The target is an odorant binding protein from Gryllus longicercus.

Target sequence: MEYYTAVLLAVLFVAVYSGTQRDVKYSVDIGVVFLQECKKQFPGAEPKDIQLYSASNDTKCFLHCYFEKKGIMTGHTAHEDTVMKFINPDGRRKFIDENKWRKDVRNCVTISKRDCVCDTAHVYYLCVLESISRNEKVQRNNSTT

Starting binder sequence: NPEFQRRLRLIRRKIRRLIRELARRSDLSRAEIIERVQILVEADVRPNLFLLLFSNVDRPKSELREIAEEFMDRVEEIIEEEVDEIL

Predicted starting complex, target first:
Amino acid sequence: MEYYTAVLLAVLFVAVYSGTQRDVKYSVDIGVVFLQECKKQFPGAEPKDIQLYSASNDTKCFLHCYFEKKGIMTGHTAHEDTVMKFINPDGRRKFIDENKWRKDVRNCVTISKRDCVCDTAHVYYLCVLESISRNEKVQRNNSTT
Amino acid sequence: NPEFQRRLRLIRRKIRRLIRELARRSDLSRAEIIERVQILVEADVRPNLFLLLFSNVDRPKSELREIAEEFMDRVEEIIEEEVDEIL
Repeated sequence: MEYYTAVLLAVLFVAVYSGTQRDVKYSVDIGVVFLQECKKQFPGAEPKDIQLYSASNDTKCFLHCYFEKKGIMTGHTAHEDTVMKFINPDGRRKFIDENKWRKDVRNCVTISKRDCVCDTAHVYYLCVLESISRNEKVQRNNSTT
Repeated sequence: NPEFQRRLRLIRRKIRRLIRELARRSDLSRAEIIERVQILVEADVRPNLFLLLFSNVDRPKSELREIAEEFMDRVEEIIEEEVDEIL
């Protein structure tokens, strides 16, 4: 009985800890596969250009390919919920103004729409990055008083 | 890997700034500061990791996984180092 109890506790601890570590490692492993698959499809994609408005079409299409594989986009449709899962998983980080962050991400969904899915993905990426930076700055300022 | 070190320097600078801003609040414990830094810096960590891996995309998958794991480990170490230094 004591042996089985100790084994059960060890298994539960390992499962909880390994689940957290496995989720991070699994996310990285899948992300690497997606990057390499999308690079094969768009071999002209250039990492140095991705944050520039003048990014090449291959770079923009690579980004759309990656976003589709990650579930961030489907066609022209960008999904705010996938981004919000990184920011506030399960709503447990209560100090974040989630409604403000979500509203700004939703605005990026709206303003990023273009005729081409590649252009849409690129504008969405730049918009979300800027939104994150802006929301972080506001939160720092609100915490100083 | 110079890209690795460059991305870490950007993250460290952000972490220092966040810790200093949060430390001015007398109502936050050390643990609460660490938690808030981890959450806030995540928004910078993921894009920087993406760019780091993309810059090395032609390397073997096993090497990319090692780069990613080391980068994430270094970010966690940097948070602890900077909290210890500033607090």

Every structure and binding outcome here is computed rather than measured.

Trial 1 makes F50I+P60S, and the predicted complex is far less stable than that of the template, meaning the best design so far, here the starting one. In the template, F50 on binder helix 2 nestles among target L35, I50, F62, L63 and Y66, while loop residue P60 only grazes target Q36. The variant cannot be placed reliably. Taking an aromatic ring out of a hydrophobic pocket is the likelier cause, although the two substitutions are not separated.

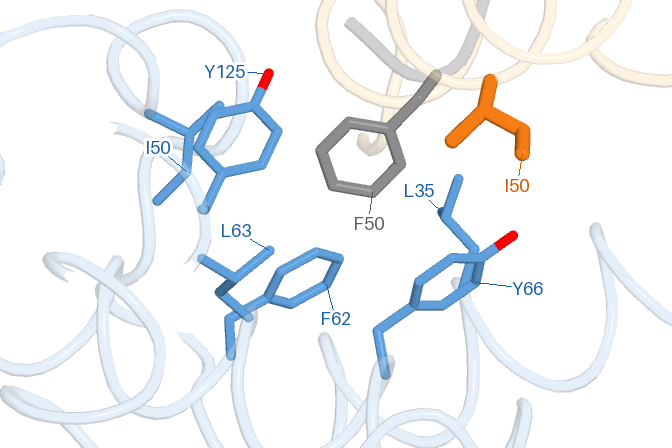
F50I among target L35, I50, F62, L63 and Y66, with the old side chain gray, the new one orange and target residues blue. In every panel, a dashed line is a polar contact in that particular model; the description keeps to bonds found in a majority of the models.

In trial 2, R24T+V57Q is predicted to make a poorer binder than the template. Position 24, on binder helix 1, has no lasting contact either way. Binder V57, in a loop, rests against target L35, Q36 and K39 and makes a backbone hydrogen bond to Q36. Glutamine keeps only the K39 contact, suggesting that a long polar side chain fits here less well than compact valine. A new hydrogen bond from binder R25 to target S143 evidently does not compensate.

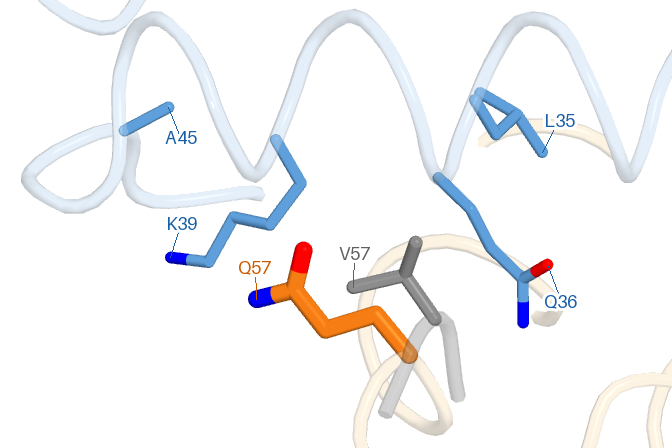
V57Q beside target L35, Q36, K39 and A45.

Trial 3, L18K+A43R, gives much looser modelled binding than the template. L18, on binder helix 1, only brushes target R140, whereas A43, on helix 2, sits against target I132. No dependable binding mode emerges for the variant. A long, charged arginine may not fit where a methyl group meets a hydrophobic surface, though the lysine could contribute too.

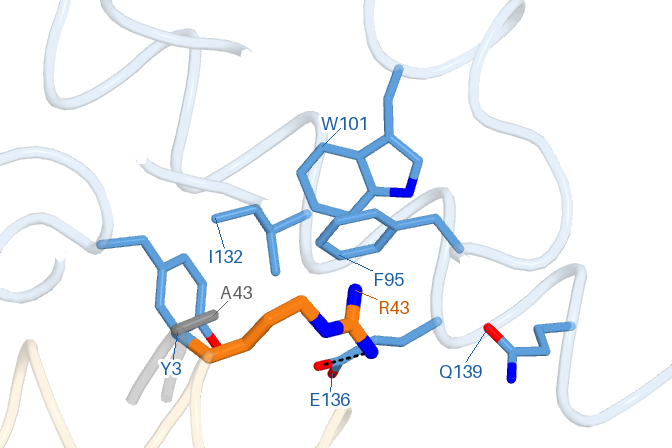
A43R with target F95, W101, I132 and E136.

Following R36A in trial 4, the predicted complex is far less stable. R36, on binder helix 2, lies against target F95, and with alanine there the binder finds no convincing position. Arginine can cover an aromatic ring with its long chain and flat charged end, and alanine is probably too short to replace that contact.

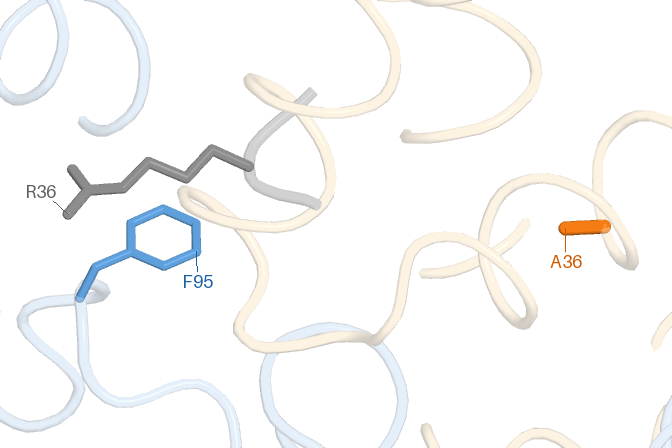
R36A near target F95, with the variant laid onto the template's pose.

Against the template, F54M in trial 5 is predicted to leave a much poorer binder. F54, late in binder helix 2, fits among target A45, E46, P47, I50 and F62. The methionine variant has no reliable placement. Since methionine is also hydrophobic, this site seems to need the breadth and rigidity of a ring.

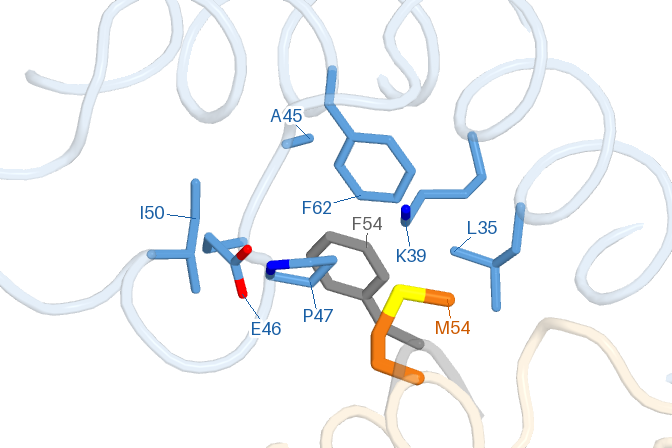
F54M among target A45, E46, P47, I50 and F62.

Trial 6 tests V57H, and binding is expected to be far looser. Valine's contacts with target L35, Q36 and K39 give way to a complex too uncertain to interpret. Histidine and glutamine are both larger and more polar than valine, so both results point toward a small hydrophobic side chain in this binder loop.

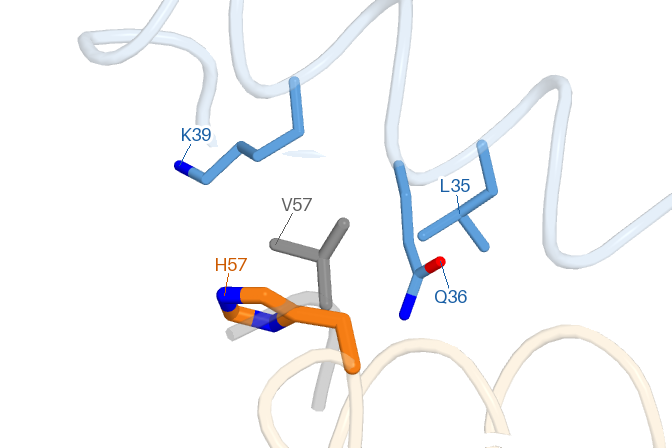
V57H beside target L35, Q36 and K39.

With P47H in trial 7, the predicted complex becomes far more stable. Binder P47, within helix 2, touches target L129. Histidine keeps that contact and also leans on target Y125 and hydrogen bonds to it. Elsewhere, binder E42 gains a salt bridge with target R92 and binder D44 escapes the like charge of target E136, though binder F50 loses target L63. The new bond plausibly helps, as may removing a proline from a helix. This variant becomes the template.

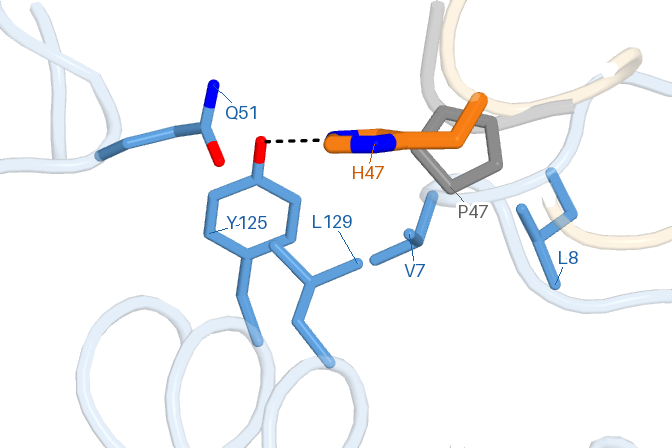
P47H with target Q51, Y125 and L129.

In trial 8, H47Y is predicted to make a much poorer binder than the new template. Tyrosine hydrogen bonds to target Q51 instead of engaging Y125 and L129. The binder shifts, and its E21, R36 and A43 no longer rest on target R140, F95 and I132, respectively. The longer ring probably cannot reproduce histidine's geometry.

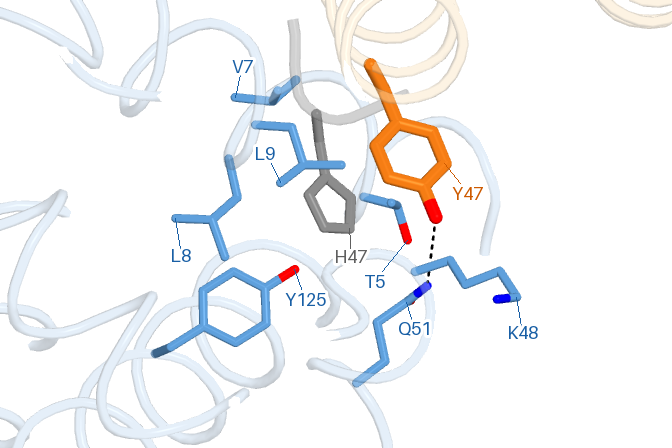
H47Y with target L9, K48, Q51 and Y125.

Trial 9, E21D+H47Y, also gives far looser predicted binding. On binder helix 1, the shorter aspartate loses glutamate's packing and salt bridge with target R140. Binder Y47 now meets target L9 rather than Y125 and L129, and the displaced binder again loses the contacts of its R36 with target F95 and its A43 with target I132. Given trial 8, the tyrosine alone could account for the result.

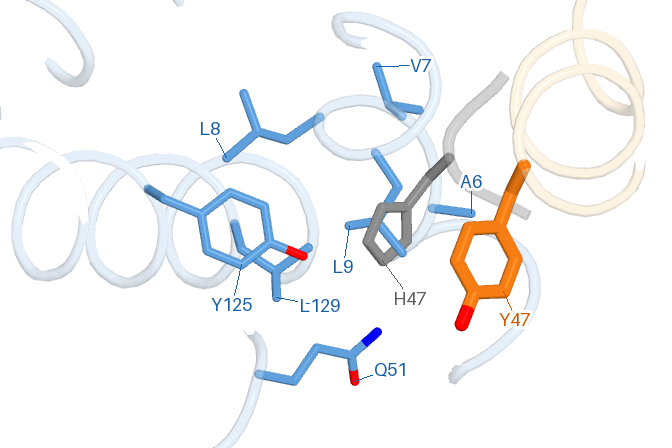
H47Y with target V7, L9, Y125 and L129.

Following R46I+A68L in trial 10, the computed complex is far less stable. Isoleucine on binder helix 2 still touches target F86, as arginine does, and leucine on helix 3 turns a glancing contact with target V28 into full packing. Binder D44 returns to the like charge of target E136, but binder D58 gains a salt bridge with target K39. These contacts do not explain so large a loss.

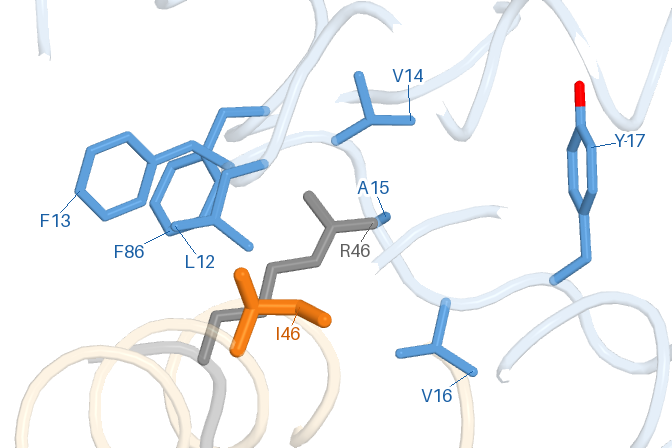
R46I with target F13, V16, Y17 and F86.

Against the template, R36L+E42Q in trial 11 is predicted to leave a poorer binder. Both positions lie on binder helix 2. Leucine preserves the contact with target F95, but neutral glutamine gives up the salt bridge with target R92 and merely skims P89. The binder shifts, taking its A43 off target I132. The lost charge pair is a reasonable suspect, though neither substitution is tested alone.

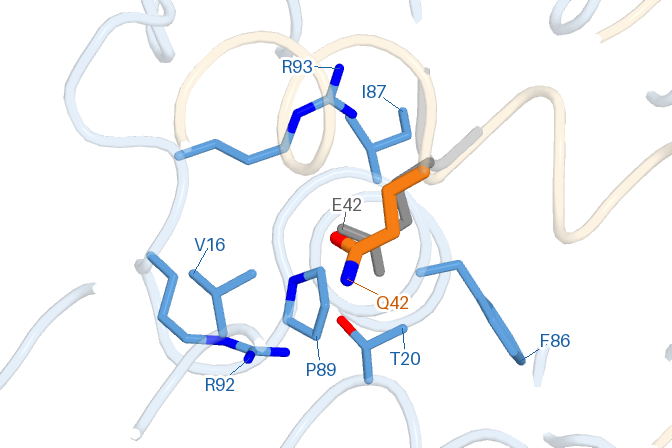
E42Q near target P89, R92 and R93.

Trial 12, R46I+F54Y, yields a binder expected to hold far more loosely. Binder Y54 keeps the phenylalanine's neighbors and adds hydrogen bonds to the backbone of target A45 and E46. However, the binder moves, and its position 46 trades target F86 for L9. R46I is common to this large loss and that of trial 10, which casts suspicion on it without clearing the tyrosine. Extra hydrogen bonds do not guarantee a better design.

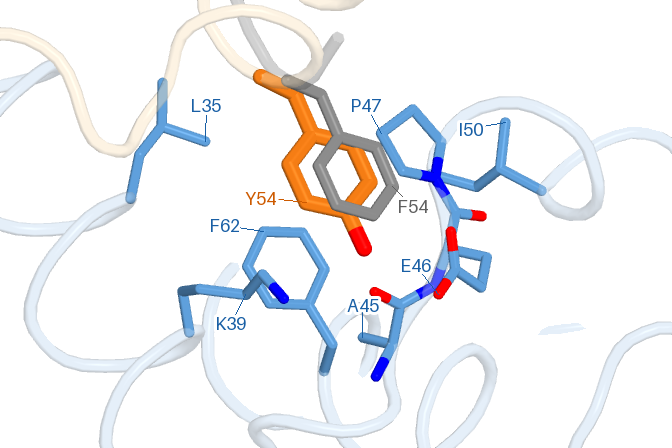
F54Y among target A45, E46, P47, I50 and F62.

After I39L in trial 13, the predicted complex is about equally stable. Like isoleucine, leucine on binder helix 2 lies against target R93 and F95 and makes a backbone hydrogen bond to R93. It also reaches target R92, while a shift separates binder A43 from target I132. Gain and loss may cancel, and the template stays as it is.

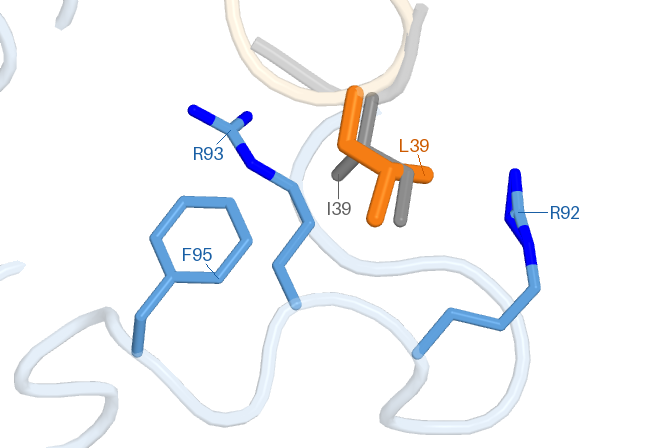
I39L beside target R92, R93 and F95.

In trial 14, Q38R+I39A is predicted to make a better binder. Position 38, also on binder helix 2, has no persistent target contact before or after. Binder A39 still touches target R93 and F95 but lacks the backbone hydrogen bond. The binder resettles, its E42 switching from target R92 to R93 and its D44 nearing target E136. A smaller side chain may let the helix seat better, or the arginine may act indirectly. Both substitutions enter the template.

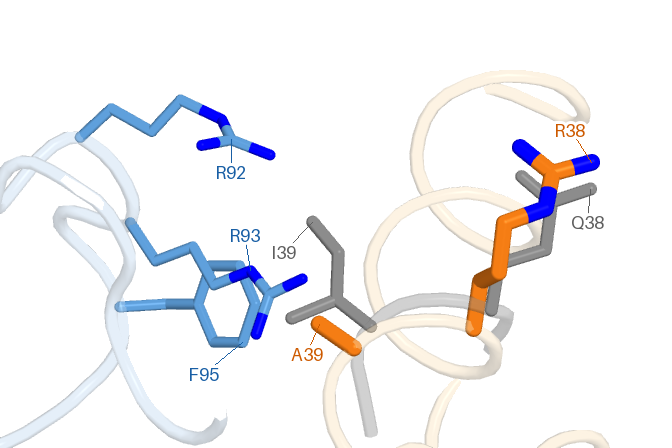
I39A and Q38R with target R92, R93 and F95.

Trial 15, K61E, gives tighter modelled binding than that template. On binder helix 3, lysine touches target V32 and V33, and glutamate only V32. The gains appear far away: binder E35 forms a salt bridge with target K94 and meets F95, while binder A39 exchanges its packing for a backbone hydrogen bond to target R93. The repulsion between binder D44 and target E136 also disappears. The local contacts do not explain the benefit, which may be indirect. K61E is carried forward.

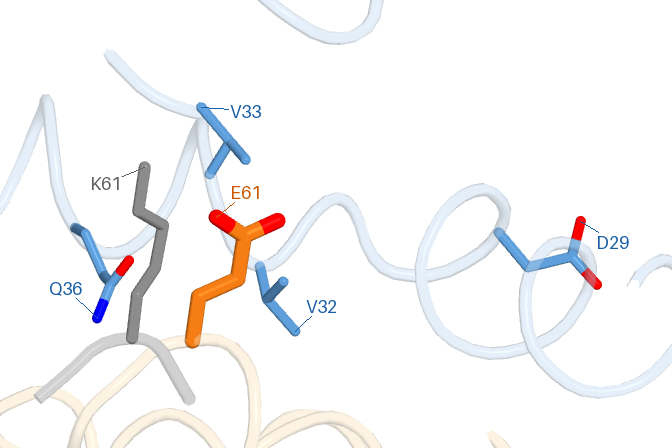
K61E near target D29, V32, V33 and Q36.

Following P60A in trial 16, the predicted complex is less stable. Either residue in this binder loop only grazes target Q36. Yet the binder shifts: its E21 and L22 leave target V138, E21 pairs with target R140, and binder E35 loses its salt bridge with target K94. Proline's rigidity probably helps set the loop's shape, so a residue can matter with almost no contact of its own.

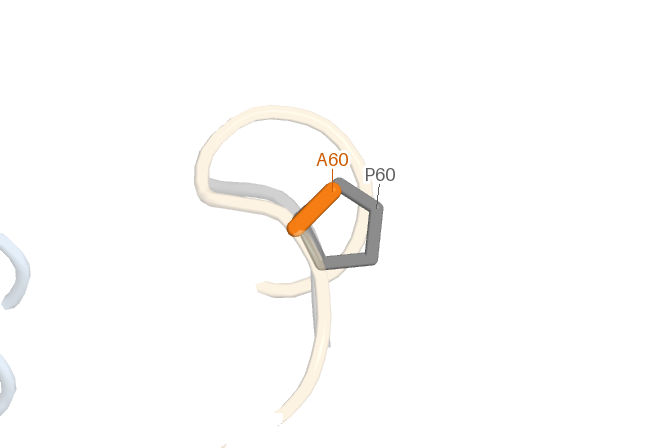
P60A, with no target residue near enough to be drawn.

Against the template, V41S in trial 17 is predicted to leave binding essentially unchanged. Valine on binder helix 2 scarcely reaches target E136, and serine has no stable partner, so there seems little to lose locally. The binder shifts and sheds the same target V138 and K94 contacts as in trial 16, a warning against blaming that result on those contacts alone. V41S is not kept.

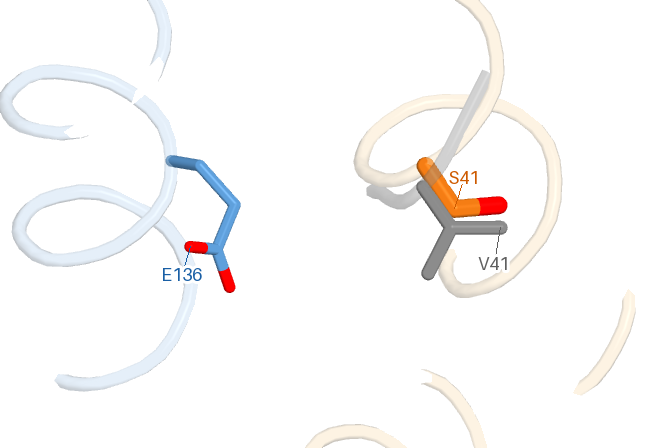
V41S near target E136.

Trial 18, R25F, gives predicted binding on par with the template. Binder R25, in the loop after helix 1, touches and hydrogen bonds to target T145, while phenylalanine holds on to nothing. T145 ends the target chain and may be too mobile to offer much grip. The template keeps arginine.

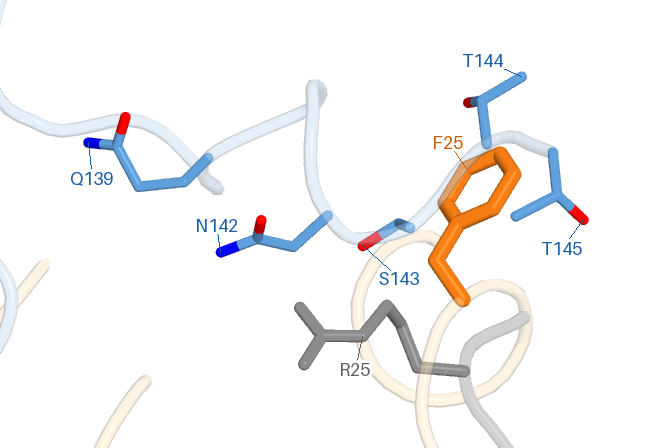
R25F near target S143, T144 and T145.

With E69R in trial 19, the computed complex is about as stable as before. On binder helix 3, glutamate sits near the like charge of target D23, whereas arginine lies against it and forms a salt bridge. The contacts look better without changing the outcome, perhaps because water screens the charges here. The substitution is not adopted.

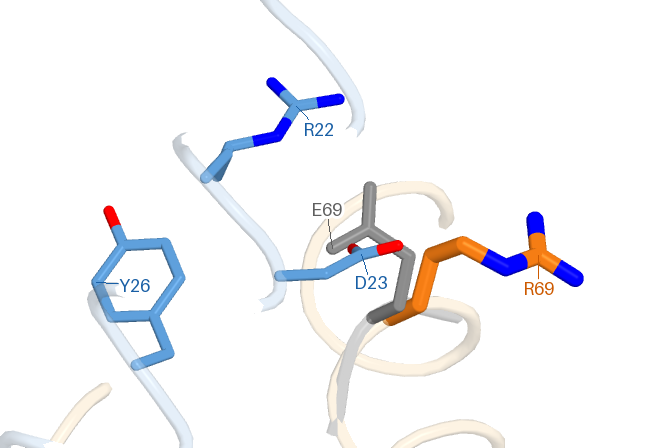
E69R with target R22, D23 and Y26.

The best design overall is the template from trial 15, carrying Q38R+I39A+P47H+K61E. It is predicted to bind far better than the starting design, and its interface is modelled with confidence.

Final binder sequence: NPEFQRRLRLIRRKIRRLIRELARRSDLSRAEIIERVRALVEADVRHNLFLLLFSNVDRPESELREIAEEFMDRVEEIIEEEVDEIL

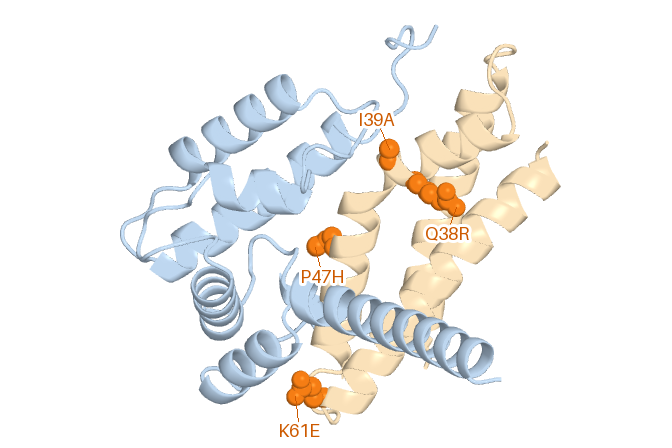
The whole final complex, with the target pale blue, the binder pale orange and the side chains changed by Q38R+I39A+P47H+K61E as orange spheres.

For this target, the predictions favor an interface carried by binder helix 2 and the loop after it. The clearest preference is histidine at binder position 47, which hydrogen bonds to target Y125 and touches L129. Binder F54, and probably F50, supply aromatic rings for the hydrophobic surface around target I50. Compact V57 suits target L35, Q36 and K39, binder position 36 appears to need a side chain long enough to cover target F95, and binder P60 seems to brace the loop. Glutamate is favored over lysine at binder position 61.

On the weaker evidence of paired substitutions, the predictions also favor a binder with R38 and A39 together, a small A43 against target I132, an acidic E42 near target R92 and R93, and arginine at 46. They argue against tyrosine at binder position 47, replacing either phenylalanine with an aliphatic side chain, larger polar residues at 57, and alanine at 36 or 60. The substitutions tried at binder positions 25, 41 and 69 make little predicted difference, even when they remove a hydrogen bond or add a salt bridge.